# Fitting a helical minibinder to a mixed strand surface

The target, a nuclear transport factor 2 family protein from Marinicella, poses a problem of mixed chemistry. Its binding site is built mostly from strands, where greasy side chains lie among hydroxyls, histidines and charges of both signs. A binder has to cover the nonpolar patches without burying polar groups that then lack a partner.

Target sequence, possibly a single domain: MHTTDVAQKYFDLSNQAELATIADLIHPQATYSSDNTGLYYGRKSIMQMMQQFFALHQSLHWHIDSLKQLSDHIVEIEFTCKYITADDQGSRQGIERIVAVDGQIRHIEVQAINS

Starting binder: MSEREKEIDKLTEELFDVFEKHGALRLPPEKEKLALRAYVKLILIDEKLKEIFEQIANRAFKGNKKAVEEAQKIIDKVVELARR

This is the structural model for those sequences.
């Protein structure tokens, strides 16, 4: 599975809230880092964080604005995320970089775009 | 243990020492070492992945230039190992 296919599948599964299937895509020793959450090590802790994040939202949708392969193993995604919570709704833009090796995600980096 | 694994462990410990020295640990020490080891191994697979680690390090060091420079010297050693 090419790195861009892994990234596309990850976003599709996220939009379907298919967390169990996302877990199969994540390497056991993967890491996750974002502007807002700090660093997570291991599939288990990443999936626990994702489960908590999804549980805070009534609706989440990530639109891929741009998908660009930076190397054999790195894909950069610009996205717009539309969200609804119990308290508010809105959208935010971000840049995500997904590192995948042999069809499994090894690192996810997320940063917000202020524009 | 292979010579490459010994070099991975050495570089991981050097990185961990820089993070610890500058108060930059964001995980418990054992997990921080595991994360740093994973980054070293990824750079060995694809040296462009050093750019991802540099972003992570910049966040951890919070603009401490000395810490960034110390970590960069070790990242350069990882890149040299990747090229052998």
């Amino acid at each position: 599975m090419h790195t861009t296919d892994v990234a596309q599948k990850y976003f599709d599964l996220s939009n379907q809230a298919e967390l169990a299937t996302i877990a199969d895509l994540i390497h056991p020793q993967a890491t996750y880092s974002s502007d807002n959450t700090g660093l997570y090590y291991g599939r288990k802790s990443i999936m626990q964080m994702m489960q908590q994040f999804f549980a805070l939202h009534q609706s989440l949708h990530w639109h891929i604005d741009s998908l660009k392969q930076l190397s054999d193993h790195i894909v950069e995604i610009e996205f717009t995320c539309k969200y609804i919570t119990a308290d508010d709704q809105g959208s935010r833009q971000g840049i995500e970089r997904i590192v995948a090796v042999d069809g499994q995600i090894r690192h996810i980096e997320v940063q917000a775009i202020n524009s | 243990m292979s010579e490459r694994e010994k070099e991975i462990d050495k570089l991981t410990e050097e990185l961990f020492d820089v993070f610890e020295k500058h108060g930059a640990l964001r995980l418990p020490p054992e997990k921080e070492k595991l994360a740093l080891r994973a980054y070293v191994k990824l750079i060995l697979i694809d040296e462009k992945l050093k750019e991802i680690f540099e972003q992570i390090a910049n966040r951890a060091f919070k603009g401490n230039k000395k810490a960034v420079e110390e970590a960069q010297k070790i990242i350069d050693k990882v890149v040299e190992l990747a090229r052998r």

All structures and binding changes here are computed predictions, with no experiment behind them. Each step makes swaps in the parent, the best binder so far, and is compared with it.

## The strand face and its charged edges

Step 1 combines Arg26→Ala with Arg59→His and is predicted to impair binding. The binder's Arg59, on helix 3, forms salt bridges with target Asp35 and Glu109 and a hydrogen bond with target Ser33. The shorter, mostly neutral histidine holds none of these, and binder Ile56 leaves target His107. In the binder's loop, Ala26 still touches target Leu39. The lost charge pairing is the likelier cause, though neither swap is isolated.

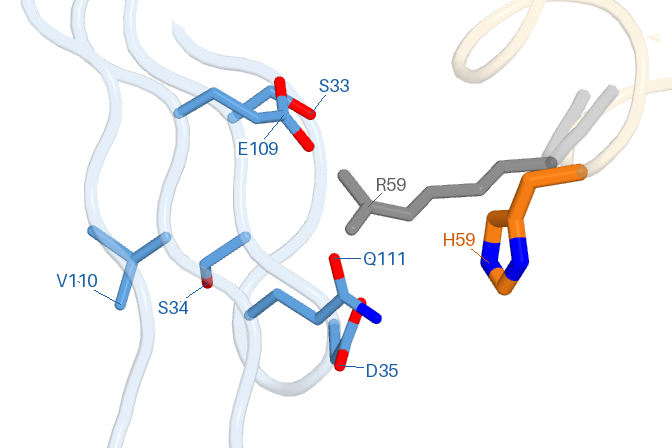
Arg59→His near target Ser33, Asp35 and Glu109, with the old side chain gray, the new one orange and the target's residues blue. In every panel, a dashed line is a polar contact in that particular model; only those that persist from model to model count as bonds in the text.

Step 2, Leu34→Phe with Asp46→Asn, is computed to be strongly unfavorable. In the parent, Leu34 on helix 2 rests against target Tyr41, while Asp46, in the loop before helix 3, hydrogen-bonds to target Ser71 and His73. The variant has no reliable placement, so added bulk and lost charge both remain suspects.

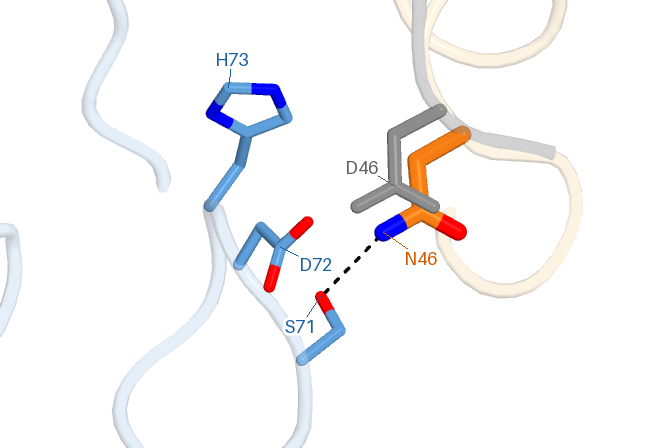
Asp46→Asn beside target Ser71, Asp72 and His73.

Step 3 pairs Ala35→Met with Ile52→Gln and leaves predicted binding about the same. Methionine extends the contact with target Tyr41 to Thr31 and Leu39. Glutamine hydrogen-bonds to target Arg97 but gives up isoleucine's contact with His107. Binder Tyr39, Ile56 and Arg59 also lose interactions, so gains and losses may cancel, and the parent stays.

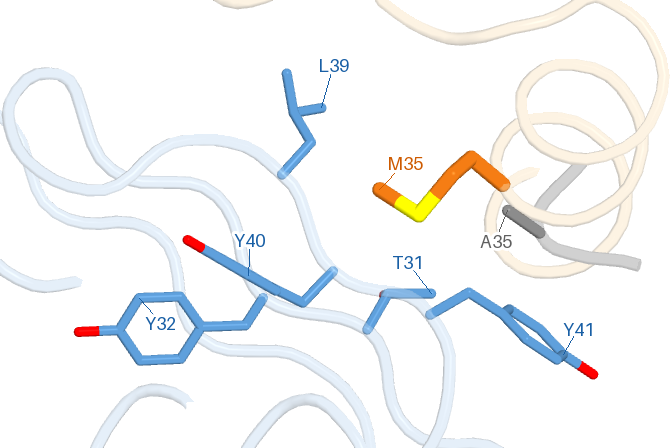
Ala35→Met among target Thr31, Leu39 and Tyr41.

In step 4, Ile52→Arg and Arg59→Glu are expected to hurt badly. Arg52 makes a salt bridge with target Glu109 but sits close to the like charge of target Arg97. Glu59 brings a negative charge to an acidic patch and only grazes target Asp35. The binder shifts, and its Gln55 loses a hydrogen bond to Arg97. Repulsion at either position could outweigh the new ion pair.

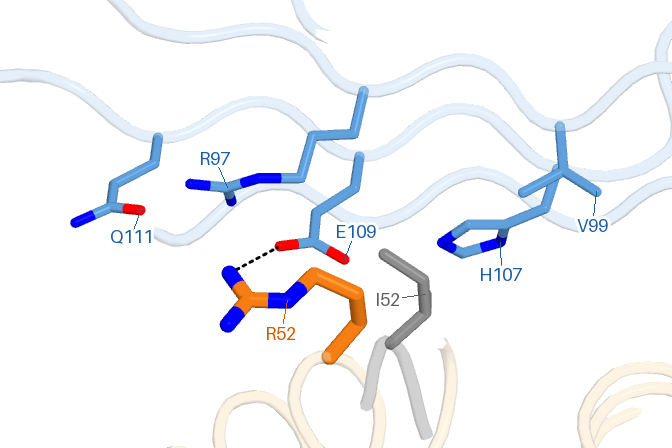
Ile52→Arg near target Arg97, His107 and Glu109.

With Leu34→Ile and Ile56→His, step 5 underperforms by a wide margin in silico. Ile34 still meets target Tyr41, while His56 trades packing on target His107 for a hydrogen bond to Ser33. On helix 2, binder Ala35 moves from target Tyr41 to Leu39, and binder Tyr39 leaves target Thr31. The polar bond may be poor compensation for nonpolar cover, but the branched isoleucine could also unsettle its helix.

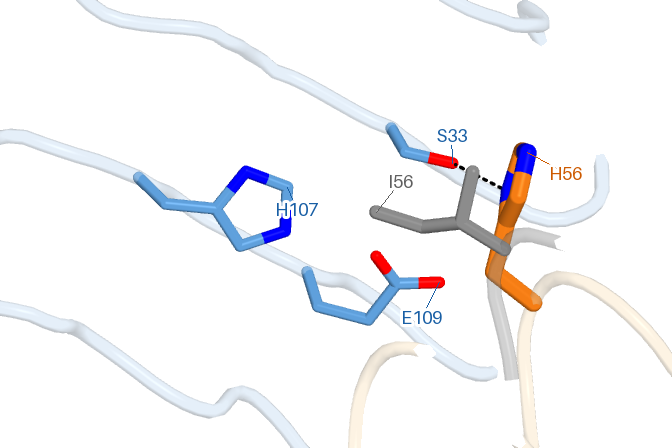
Ile56→His near target Ser33, His107 and Glu109.

Step 6 makes Ala38→Asp alone and is predicted to diminish binding. This helix 2 alanine only brushes target Gln29, whereas aspartate forms a salt bridge with target Arg106. The contacts do not explain the loss. Possibly, stripping water from the carboxylate costs more than the pairing returns.

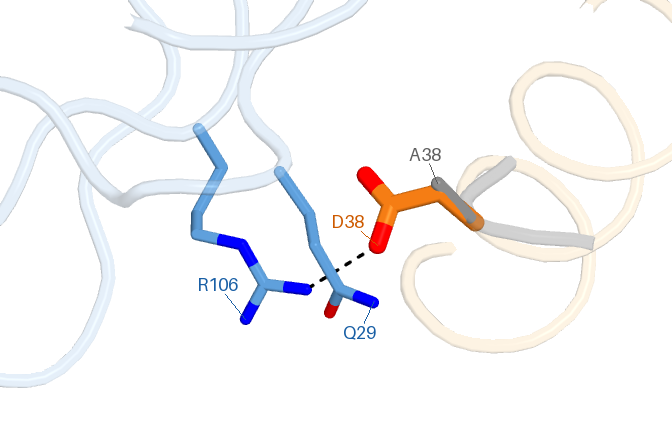
Ala38→Asp between target Gln29 and Arg106.

## Around the target's Ser71–His73 turn and Leu39

Step 7, Lys48→Glu, is predicted to improve binding and becomes the parent. Lysine, early in helix 3, lies against target Ser71, while glutamate only skims Ser71 and Ile74. Binder Ile52 gains contact with target Val99, and binder Asp46 loses its hydrogen bond to Ser71. With no new bond from the glutamate, any benefit may be indirect, through the seating of the helix.

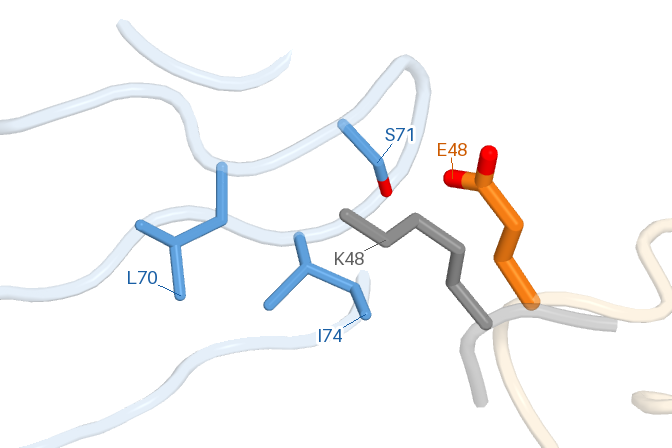
Lys48→Glu beside target Leu70, Ser71 and Ile74.

Step 8 introduces Arg26→Gln and Leu34→Lys, with no appreciable change in computed binding. Gln26 keeps the contact with target Leu39, and Lys34 keeps the one with target Tyr41. Both have methylene groups that can plausibly cover a nonpolar surface while their polar tips stay in water. Neither is carried forward here.

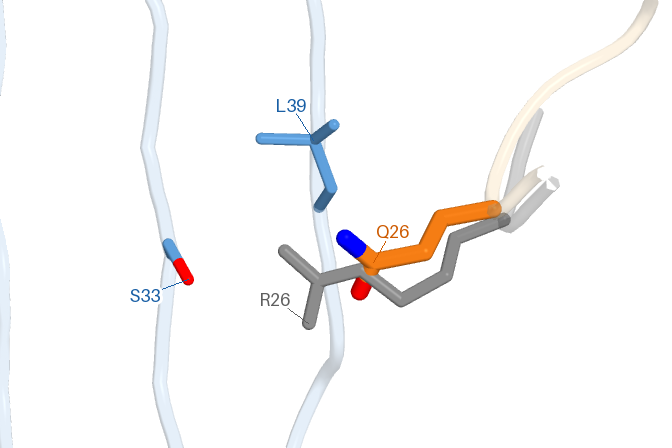
Arg26→Gln near target Ser33 and Leu39.

Arg26→Lys and Asp46→Trp, in step 9, are predicted to impair binding severely. Lys26 has no lasting contact with the target. Trp46 abandons target His73 for His27, Thr31 and Arg106, hydrogen-bonding to Thr31 and the Arg106 backbone. These contacts belong to a different binding arrangement, which suggests that the large ring cannot be accommodated where aspartate sits.

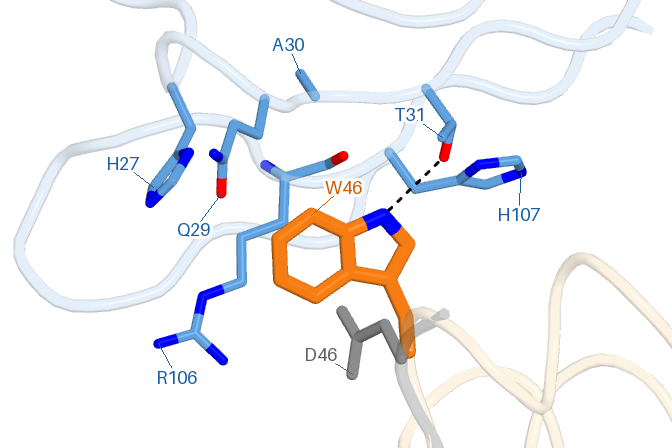
Asp46→Trp near target His27, Thr31 and Arg106, with the old binder laid onto the new pose.

Step 10, Arg26→Ile alone, is computed to be unfavorable. Isoleucine touches target Leu39 as arginine does, and binder Glu48 settles against target Ser71. However, binder Ile52 loses target Val99 and binder Ile56 loses target His107. A branched residue may alter the loop enough to loosen distant packing, so a greasier side chain is not automatically a better partner for leucine.

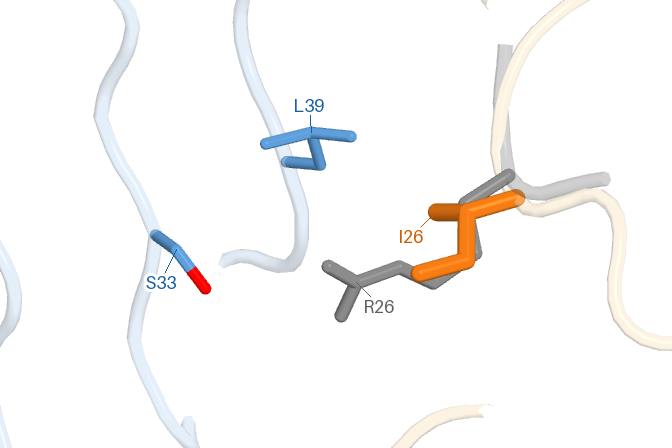
Arg26→Ile near target Ser33 and Leu39.

Step 11 keeps both charges with Asp46→Glu and Glu48→Asp, yet is expected to hurt greatly. Glu46 retains a hydrogen bond to target His73 but now packs against Ile74, and Asp48 stays as marginal as its predecessor. Binder Ile52 loses target Val99 and His107, and binder Tyr39 loses a hydrogen bond to target Thr31. Side-chain length seems to matter, although aspartate's poor fit to helices could contribute at position 48.

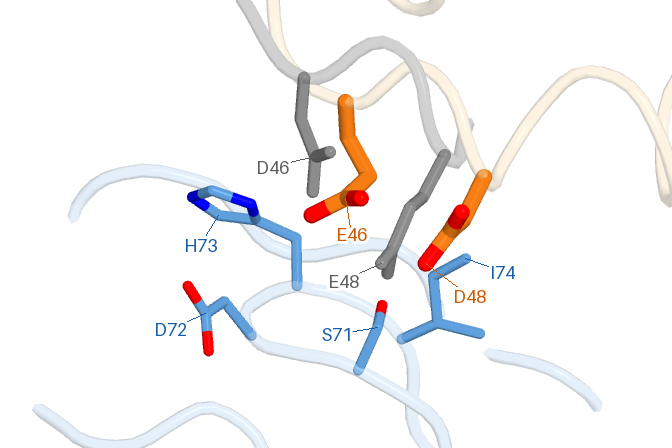
Asp46→Glu and Glu48→Asp along target Ser71, His73 and Ile74.

For step 12, Leu42→Asp with Asp46→Asn, the prediction is strongly unfavorable. The parent's Leu42, on helix 2, lies against target Arg106, and its Asp46 hydrogen-bonds to target His73. The variant cannot be placed with confidence. It removes both nonpolar cover and the loop's charge, and either loss might be responsible.

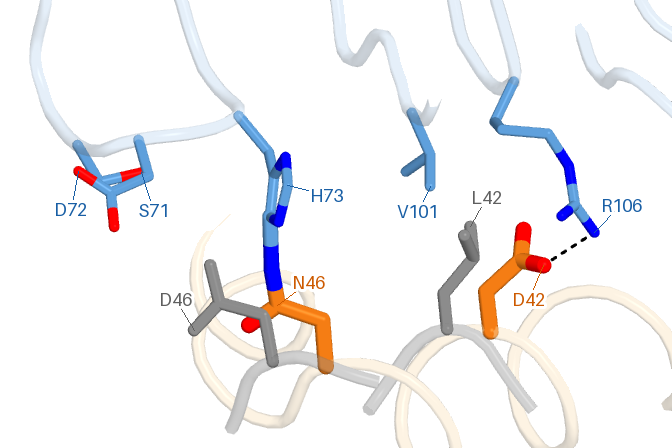
Leu42→Asp and Asp46→Asn near target His73, Val101 and Arg106.

Step 13 isolates Arg26→Gln, which performs on a par with the parent in silico. Contact with target Leu39 persists, although binder Tyr39 loses its hydrogen bond to target Thr31. Position 26 appears not to need a positive charge. The parent is unchanged.

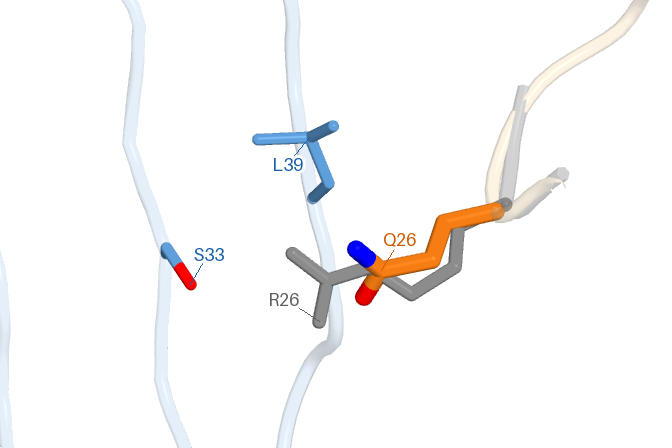
Arg26→Gln alongside target Ser33 and Leu39.

In step 14, Asp46→Glu and Arg59→Met are predicted to diminish binding sharply, and no dependable complex emerges. Glutamate lengthens the side chain that meets target His73. Methionine has much of arginine's reach but cannot form its salt bridges with target Asp35 and Glu109. Disturbing both polar attachments may leave little to orient the binder.

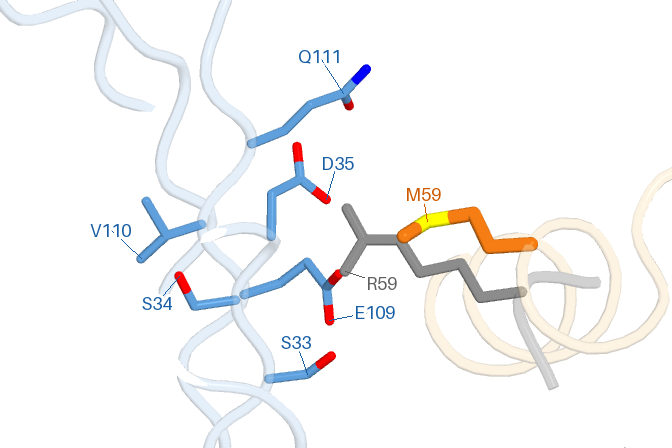
Arg59→Met near target Ser33, Asp35 and Glu109.

## Where the helices cover the target's sheet

Step 15 joins Arg26→Gln to Leu49→Ala and is predicted to boost binding, so both enter the parent. Gln26 stays on target Leu39. Leu49, on helix 3, covers target Ile74 and Val99, whereas alanine scarcely reaches Ile74. Its neighbors rearrange: binder Leu42 gains target Val99, Ile45 gains target His73, and Asp46 recovers its bond to target Ser71. Binder Ile52 loses Val99 and His107, and binder Tyr39 its bond to target Thr31.

Because Arg26→Gln alone is neutral in the same parent, the alanine probably supplies the gain. Removing bulk may let helix 2 and the following loop sit closer to the target.

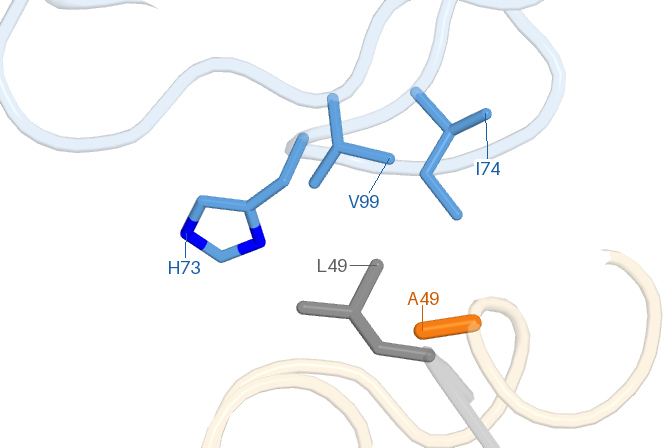
Leu49→Ala near target His73, Ile74 and Val99.

Step 16, Tyr39→Gln with Glu48→Lys, outperforms the parent in silico and replaces it. Where tyrosine rests on target Thr31, the slimmer glutamine hydrogen-bonds to both Thr31 and His107, a good chemical match for a hydroxyl and an imidazole. Lys48 extends glutamate's contact with target Ser71 to Ile74. Binder Ile52 and Ile56 regain target His107, and binder Arg59 adds target Ser34.

Neither swap can be credited separately. Restoring lysine undoes step 7, so the preference at position 48 may depend on its neighbors, or Gln39 may outweigh a cost there.

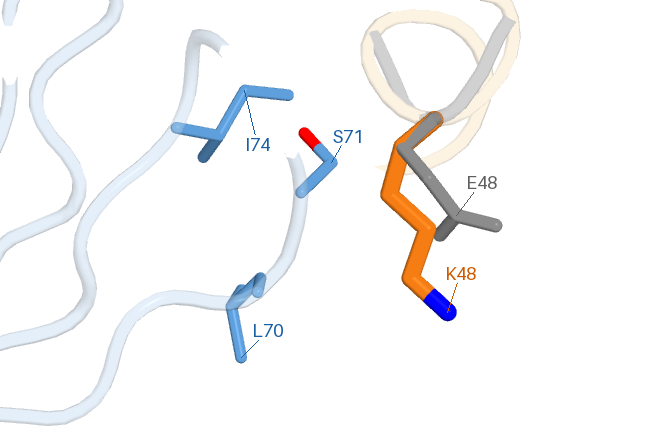
Glu48→Lys beside target Leu70, Ser71 and Ile74.

Ile45→Gln and Asp46→Asn, in step 17, are computed to be highly unfavorable. The parent's Ile45 covers target His73 and Val101, and its Asp46 bonds to target Ser71 and to both the side chain and backbone of His73. The variant docks differently, with Gln45 just grazing target Arg97 and Asn46 bonding to target Ser33 and Glu109. Losing the nonpolar contact, the carboxylate or both apparently releases the binder from the turn.

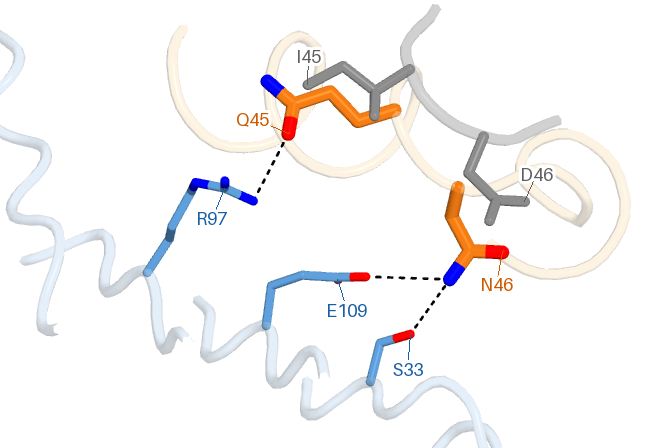
Ile45→Gln and Asp46→Asn near target Ser33, Arg97 and Glu109, with the old binder laid onto the new pose.

Step 18, Leu27→Ala with Leu42→Ala, is expected to hurt. In the binder's loop, Ala27 hardly reaches target Leu39, and Ala42 retains none of leucine's packing on target Val99 and Arg106. Binder Ala35 picks up Leu39, but Ile56 leaves target His107. Unlike the trimming at position 49, these truncations seem to remove cover that is not adequately replaced.

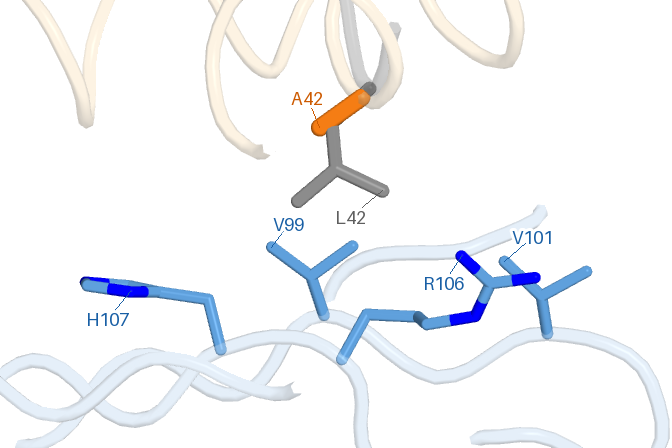
Leu42→Ala near target Val99, Val101 and Arg106.

## The interface as a whole

The best design comes from step 16 and differs from the start by Arg26→Gln, Tyr39→Gln and Leu49→Ala. It is predicted to bind far better than the start, with a confidently modelled interface.

Final binder: MSEREKEIDKLTEELFDVFEKHGALQLPPEKEKLALRAQVKLILIDEKAKEIFEQIANRAFKGNKKAVEEAQKIIDKVVELARR

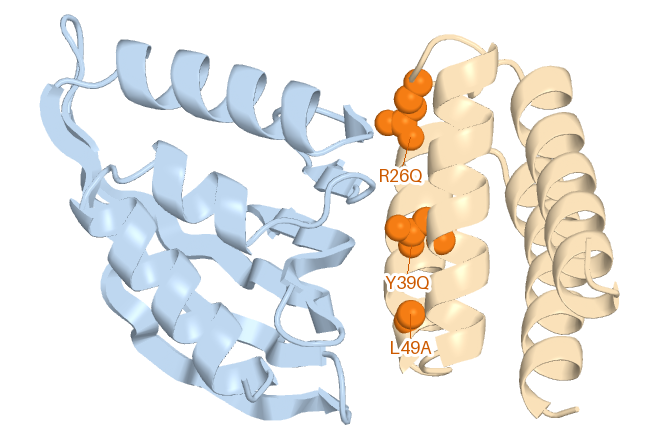
The whole final complex, with the target pale blue, the binder pale orange and the side chains that differ from the start as orange spheres.

The predictions favor a binder held by two polar attachments: a short carboxylate at position 46 for target Ser71 and His73, and arginine at 59 for target Ser33, Asp35 and Glu109. Every variant altering either fares worse, although each also carries another swap. Between them, the favored design has glutamine at 39 for target Thr31 and His107, and at 55 for target Arg97 and Gln111.

Nonpolar cover comes from binder Leu27 on target Leu39, Leu34 and Ala35 on target Tyr41, Leu42 on target Val99 and Arg106, Ile45 on target His73 and Val101, and Ile52 and Ile56 on target His107. The predictions favor a small residue at 49, accept arginine or glutamine at 26, and leave the best charge at 48 unsettled.

They argue against isoleucine at 26 and aspartate at 38 and, less directly, against resizing or neutralizing Asp46, trimming Leu27 and Leu42 together, or placing like charges beside target Arg97 and Asp35. On this surface, an added salt bridge or hydrogen bond is not enough by itself, and the favored designs are those in which the surrounding residues also stay well seated.